Mutating a minibinder against a HicB family antitoxin

The target was a HicB family toxin-antitoxin system antitoxin from Cyanophyceae.

Target sequence: MTLIANYVKRYSYLVEYSTEDEAYLARCVELGIVAHGETQEEALAAIKTATKVHLQMLKEDSEPLPEPLSLQRFSGKLNLRMSPEKHREIVLRAKALGVSINYYINSRL

Starting binder: MTRKEAIKRSREIAKLAEEEGLYVKIVFFDKNGKAKMRMEYLSEELKELVEELNEEAEKSGIKLVFVIASKRYLEQ

A model of the two together, with the target as the first chain:
């Protein structure tokens, strides 16, 4: 199985109906592209085909292929920036509930 | 132009391309995506239709990627 075929299988796809577009839309998260179809199945097939072709173009142009999110490692640690007002609110609410800021933020996700 | 209009015109182009043994699907990016296109399979008539749609979409902030392949290529 080729690298492209492995990536297509492991990329994250989101499918939804769009009342505005009157079509099913399928998004490849890693590539930021959207395909359409008259059914969920058609939209999903279209985005997988479009993804395969897009990756082939990147390879032909000697550009890096975005790594699937499912294959990346995440430590669970991140630096978060927010407005001073939101920061104050989070501190206050965490204190009021007797929990850590980390716990409070995670409970609101 | 709207994405609904782009979808409608893409279906028309795909229908014409099918008569030439081609699969054509128009895919759009959100505003942060990068477009890549290959046009070498298309007749000059179809290239003109695709270019017109792409120009109109760009004026509206819609970035398009045209997925173009011969049906034989896709069957591999």
């Amino acid at each position: 199985m080729t690298l492209i075929a492995n990536y297509v299988k492991r990329y994250s796809y989101l499918v939804e109906y769009s009342t505005e577009d009157e079509a099913y839309l399928a998004r490849c998260v890693e590539l930021g592209i959207v395909a359409h179809g008259e059914t969920q199945e058609e939209a999903l097939a279209a985005i997988k085909t479009a993804t395969k072709v897009h990756l082939q173009m990147l390879k032909e142009d000697s550009e890096p292929l975005p790594e699937p999110l499912s294959l990346q490692r995440f430590s669970g640690k991140l630096n978060l920036r927010m407005s001073p007002e939101k920061h104050r609110e989070i501190v206050l609410r965490a204190k009021a509930l007797g929990v850590s800021i980390n716990y409070y933020i995670n409970s609101r996700l | 132009m709207t994405r609904k209009e782009a979808i409608k015109r893409s279906r028309e182009i795909a229908k014409l391309a099918e008569e030439e043994g081609l699969y054509v699907k128009i895919v759009f990016f959100d505003k942060n995506g990068k477009a890549k296109m290959r046009m070498e399979y298309l007749s000059e008539e179809l290239k003109e239709l695709v270019e017109e749609l792409n120009e109109e979409a760009e004026k509206s902030g819609i970035k398009l990627v045209f997925v173009i392949a011969s049906k034989r290529y896709l069957e591999q």

All structures and binding changes here came from computational assessment of predicted interfaces, not from measurement.

1. Mutating the binder's serine 10 to methionine and valine 27 to isoleucine ranked lower than the starting design, our initial reference. Helical Ser10 had hydrogen-bonded to target His36, while Val27, in the first strand, lay against target Val34 and Ala35. Methionine lacks the hydroxyl and isoleucine needs more room, but the mutant could not be placed reliably, so either might have mattered.

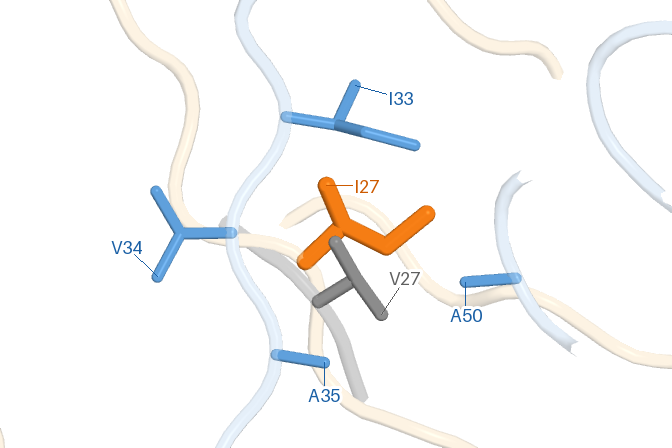
Valine 27 to isoleucine near target Ile33, Val34 and Ala35, with the old side chain gray, the new one orange and target residues blue. Dashes in these pictures mark polar contacts in a single prediction; the text goes by what most predictions agree on, which may be fewer bonds.

2. Arginine 11 to phenylalanine with valine 67 to alanine ranked worse. Arg11 had only grazed target His36, Gly37 and Glu38, whereas Val67, in the second strand, rested on target Ala50 and Val53. The pair removed a charge and shrank a hydrophobic contact, and the resulting pose was uncertain.

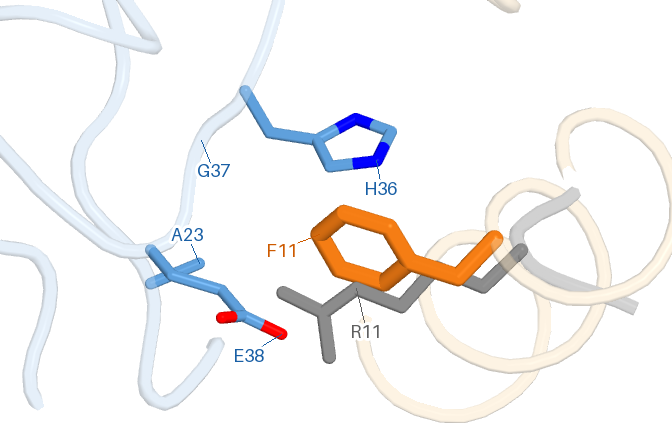
Arginine 11 to phenylalanine near target His36, Gly37 and Glu38.

3. With lysine 25 to proline and lysine 36 to isoleucine, the modelled interface deteriorated. Lys25 had engaged target His36 and Glu42, and the loop residue Lys36 had stretched across target His54, Met57 and Leu58 to salt-bridge Asp61 and Glu63. No dependable pose emerged, though both charges were gone and proline generally disrupts strands.

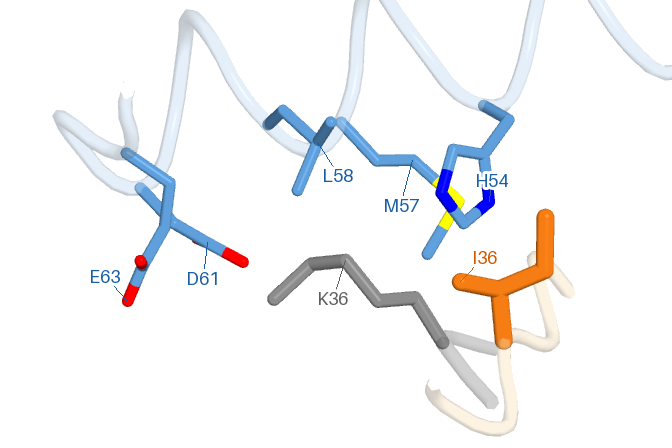
Lysine 36 to isoleucine near target His54, Met57, Leu58, Asp61 and Glu63.

4. Isoleucine 7 to lysine plus phenylalanine 29 to isoleucine was predicted to bind worse. Ile7 had leaned on target His36 and Phe29 on target Ile33. Less hydrophobic cover was a possible cause, but the mutant's placement was too doubtful to tell.

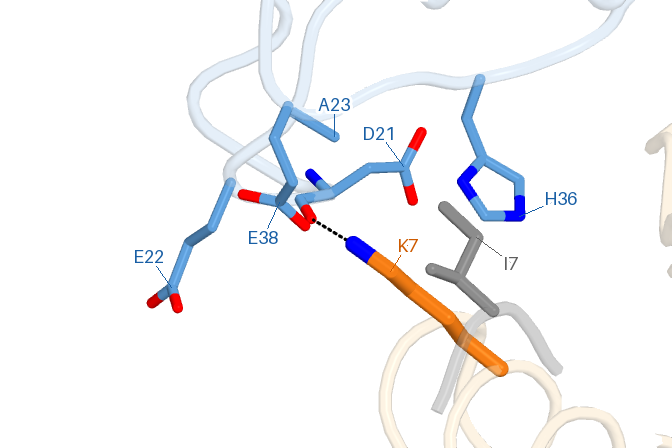
Isoleucine 7 to lysine near target Asp21, Glu22 and His36.

5. Isoleucine 7 to serine with phenylalanine 66 to methionine ranked lower, again without a trustworthy pose. Serine offered little surface to cover target His36. Phe66 had no consistent target contact, although its replacement could have affected the binder's fold.

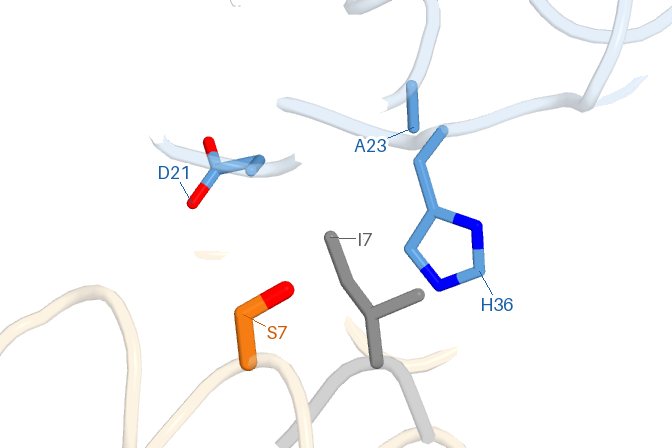
Isoleucine 7 to serine near target Asp21, Ala23 and His36.

6. Serine 10 to alanine and phenylalanine 28 to tyrosine together ranked worse, leaving the starting design as the reference. Alanine could not keep the side-chain hydrogen bond to target His36. Phe28 had met target Val34 through both backbone bonding and packing, and an unresolved pose left the effect of tyrosine's hydroxyl unknown.

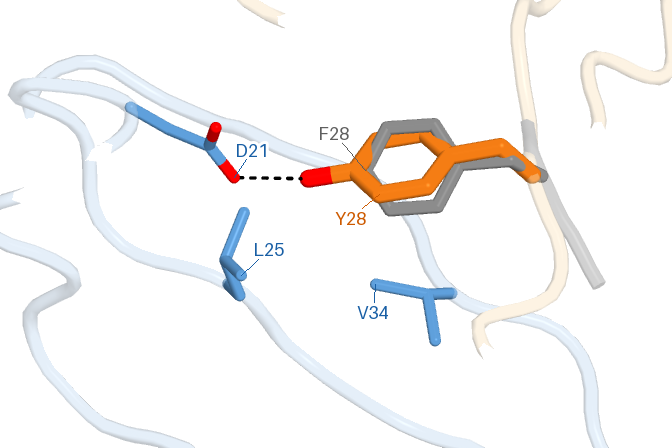
Phenylalanine 28 to tyrosine near target Leu25 and Val34.

7. Lysine 25 to asparagine with methionine 37 to glutamine ranked far higher and became the reference. Asn25 hydrogen-bonded to target His36, giving up lysine's packing there and its salt bridge to target Glu42. Binder position 37 only brushed target Met57, before and after. Elsewhere, binder Tyr73 gained packing on target Lys52, and binder Phe28 lost its packing on target Val34. A short amide may have suited the paired strands, but neither mutation was tested alone.

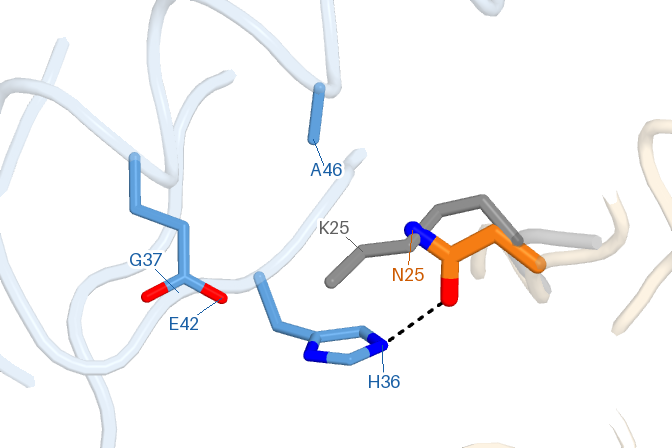
Lysine 25 to asparagine near target His36, Glu42 and Ala46.

8. Tyrosine 73 to glutamine improved the modelled interface and was carried forward. In the binder's last helix, the ring had lain against target Lys52 and Gln56, hydrogen-bonding to the latter. Glutamine kept a bond to Gln56 and added one involving backbone. Binder Leu74 left target Thr49 and, along with binder Gln76, formed backbone hydrogen bonds to target Lys52. The slimmer side chain apparently let the binder's tail settle against this polar surface.

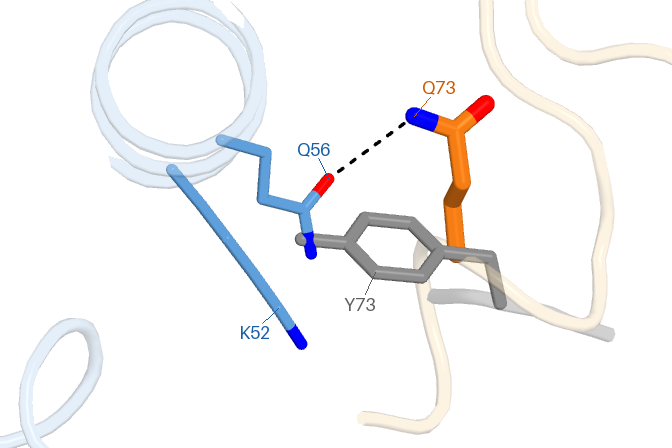
Tyrosine 73 to glutamine near target Lys52 and Gln56.

9. Arginine 11 to lysine ranked about level with the reference and was not kept. By now Arg11 both lay against target Glu38 and formed a salt bridge with it. Lysine retained the bridge without the packing, suggesting that either positive side chain could serve.

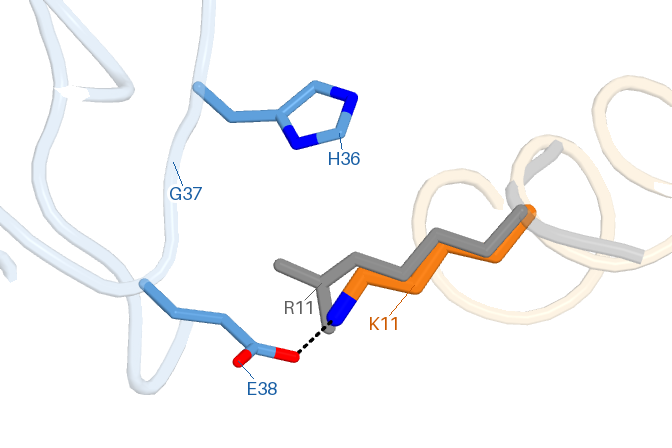
Arginine 11 to lysine near target His36 and Glu38.

10. Arginine 38 to phenylalanine was predicted to bind far worse. This loop arginine had crossed target Met57 to reach Glu60 and Asp61. The ring packed on target Val53 and Met57 but could form no salt bridges, and binder Lys36 lost hold of target Leu58 and Glu63. Hydrophobic contact seemed a poor substitute for charge pairing here.

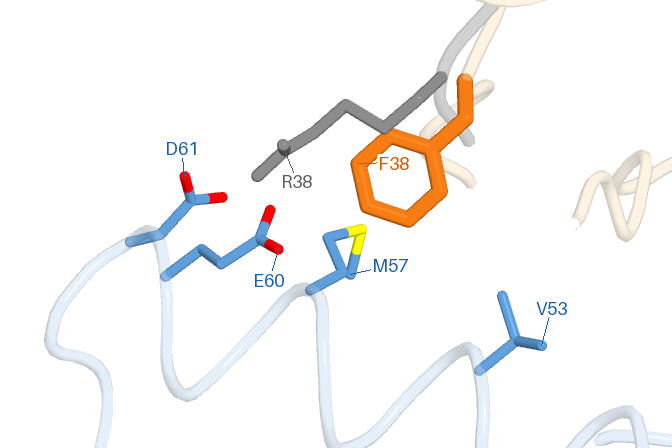
Arginine 38 to phenylalanine near target Val53, Met57, Glu60 and Asp61.

11. Valine 67 to glutamine ranked much lower. Glutamine still touched target Ala50 and Val53, and even hydrogen-bonded to the Ala50 backbone. However, binder Gln73 lost a hydrogen bond to target Gln56, and packing on target Asp21 and Ala35 was reduced. A longer, polar side chain probably fitted this hydrophobic patch poorly.

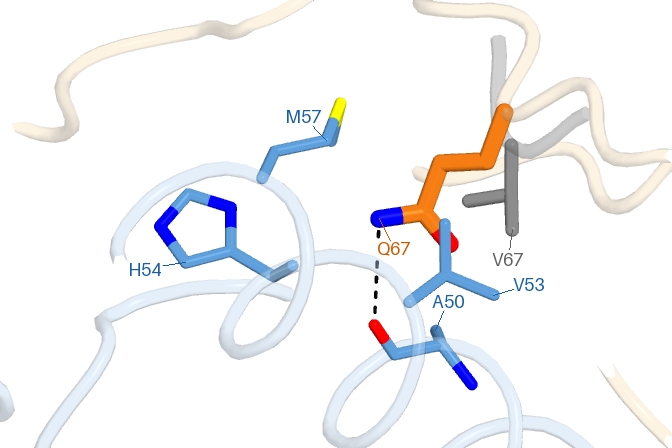
Valine 67 to glutamine near target Ala50 and Val53.

12. The modelled interface deteriorated sharply with arginine 38 to isoleucine and leucine 74 to serine. Isoleucine could not reproduce the salt bridges to target Glu60 and Asp61, while serine could in principle have kept Leu74's backbone bond to target Lys52. Lost charge fitted the earlier phenylalanine result, but no credible pose supported that reading.

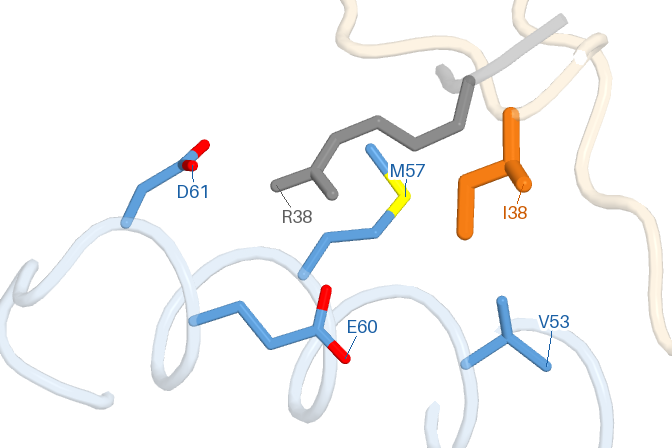
Arginine 38 to isoleucine near target Met57, Glu60 and Asp61.

13. Isoleucine 68 to methionine ranked far worse. Both versions of this strand residue scarcely reached target Val53. Binder Arg11 gained bonds to target His36 and Glu42, while binder Gln73 lost one to target Gln56. These contacts did not account for so large a drop.

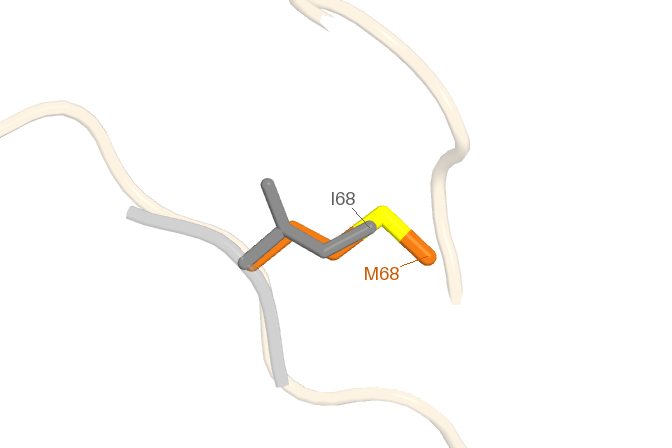
Isoleucine 68 to methionine, with no target residue close enough to be drawn.

14. Phenylalanine 28 to isoleucine with glutamine 76 to methionine ranked far lower. Both positions kept their backbone bonds, to target Val34 and Lys52 respectively. Yet binder Asn25 lost its bond to target His36 and binder Val27 came away from target Ala35, so the strand may have shifted, through either mutation.

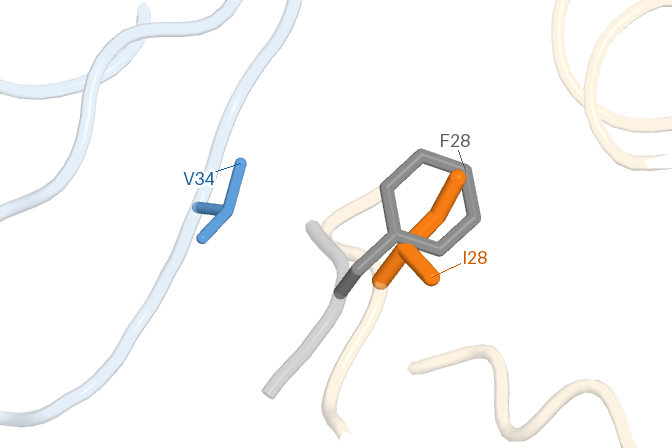
Phenylalanine 28 to isoleucine beside target Val34.

15. Asparagine 25 to tyrosine was predicted to bind much worse. The ring packed on target Ala46, and binder Leu74 returned to target Thr49, but the hydrogen bond to target His36 disappeared. Lysine and asparagine had both bonded to that residue, which suggested that this mattered more than added bulk.

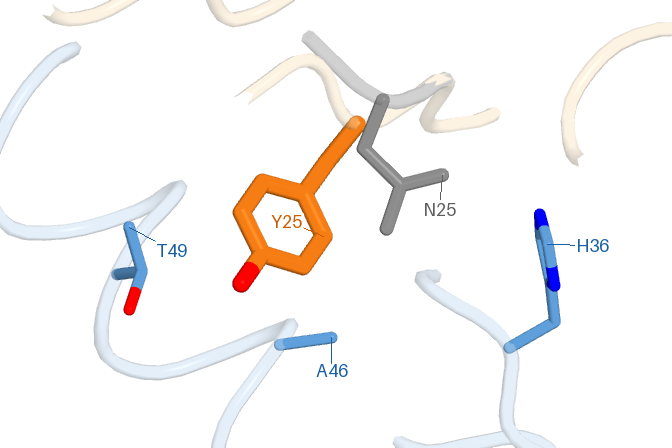
Asparagine 25 to tyrosine near target His36, Ala46 and Thr49.

16. Isoleucine 26 to leucine with valine 65 to glycine ranked better and became the reference. Ile26 had only skimmed target His36, whereas leucine, branching farther from the backbone, packed against it. Binder position 65 had no lasting target contact in either form. The new packing was a plausible cause, though glycine could have contributed indirectly.

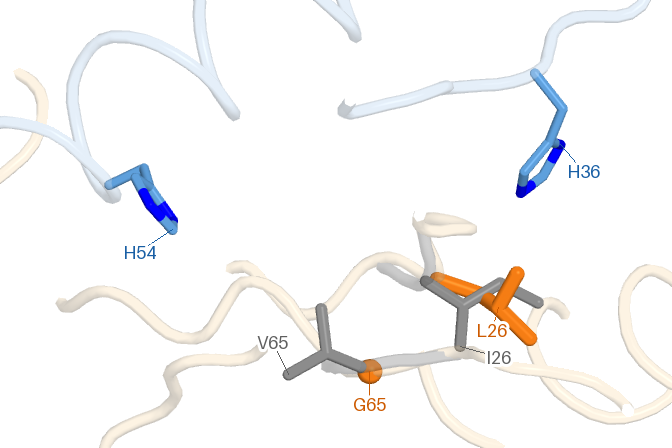
Isoleucine 26 to leucine and valine 65 to glycine, with target His36 and His54.

17. Arginine 11 to methionine with leucine 26 to aspartate ranked far worse. Methionine lost the salt bridge to target Glu38 and hardly touched it. Asp26 packed on target His36 and hydrogen-bonded to it, but binder Asn25 lost its own bond there, and binder Val27 lost target Ile33. Both mutations made the binder more negative beside an acidic part of the target, a possible shared cause.

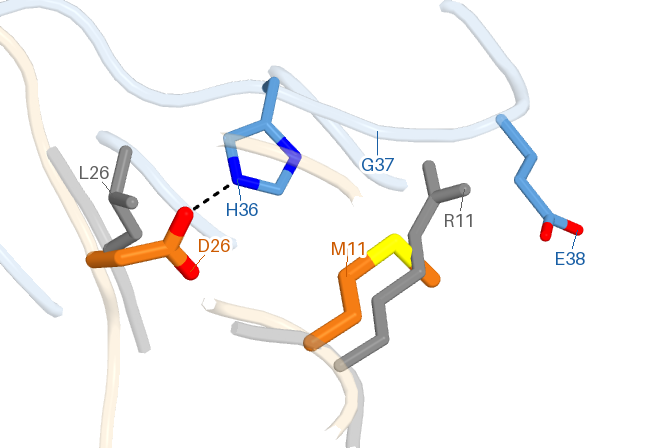
Leucine 26 to aspartate and arginine 11 to methionine near target His36, Gly37 and Glu38.

The best design was mutant 16, which had a confidently predicted interface and ranked far above the start. It carried lysine 25 to asparagine, isoleucine 26 to leucine, methionine 37 to glutamine, valine 65 to glycine and tyrosine 73 to glutamine.

Final binder: MTRKEAIKRSREIAKLAEEEGLYVNLVFFDKNGKAKQRMEYLSEELKELVEELNEEAEKSGIKLGFVIASKRQLEQ

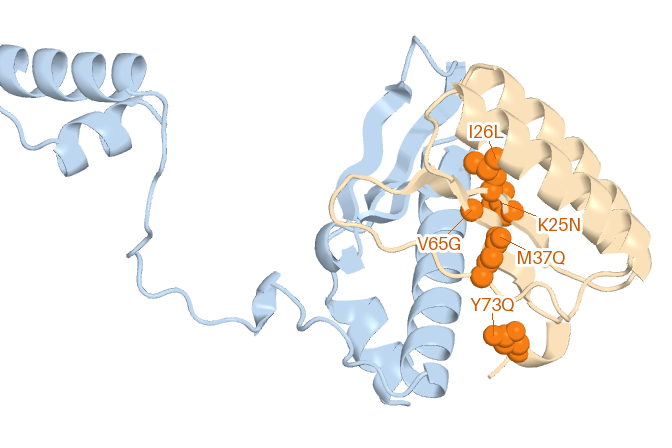
The final complex, with the target pale blue, the binder pale orange and side chains differing from the start as orange spheres.

Overall, the predictions favored a binder strand paired with the target's, through backbone bonds from Phe28 to target Val34 and from Asp30 to target Gly32, with hydrophobic Val27 and Phe29 alongside. Around target His36, the favored arrangement was a compact hydrogen-bonding residue at binder position 25 and aliphatic ones at 7 and 26, although the evidence for those two came only from paired mutations.

On the target's helix, the predictions favored a small hydrophobic binder Val67 against target Ala50 and Val53, and polar binder Gln73 at target Gln56, with the tail's backbone bonding to target Lys52. Positive side chains flanked this center: binder Arg3 and Lys4 met target Asp21 and Glu22, Arg11 met target Glu38, and Lys34, Lys36 and Arg38 met the target's acidic cluster of Glu60, Asp61 and Glu63.

The clearest changes to avoid were an aromatic ring at binder position 25 or 38, glutamine at 67 and methionine at 68. A new contact was no guarantee of a better prediction when established ones were lost.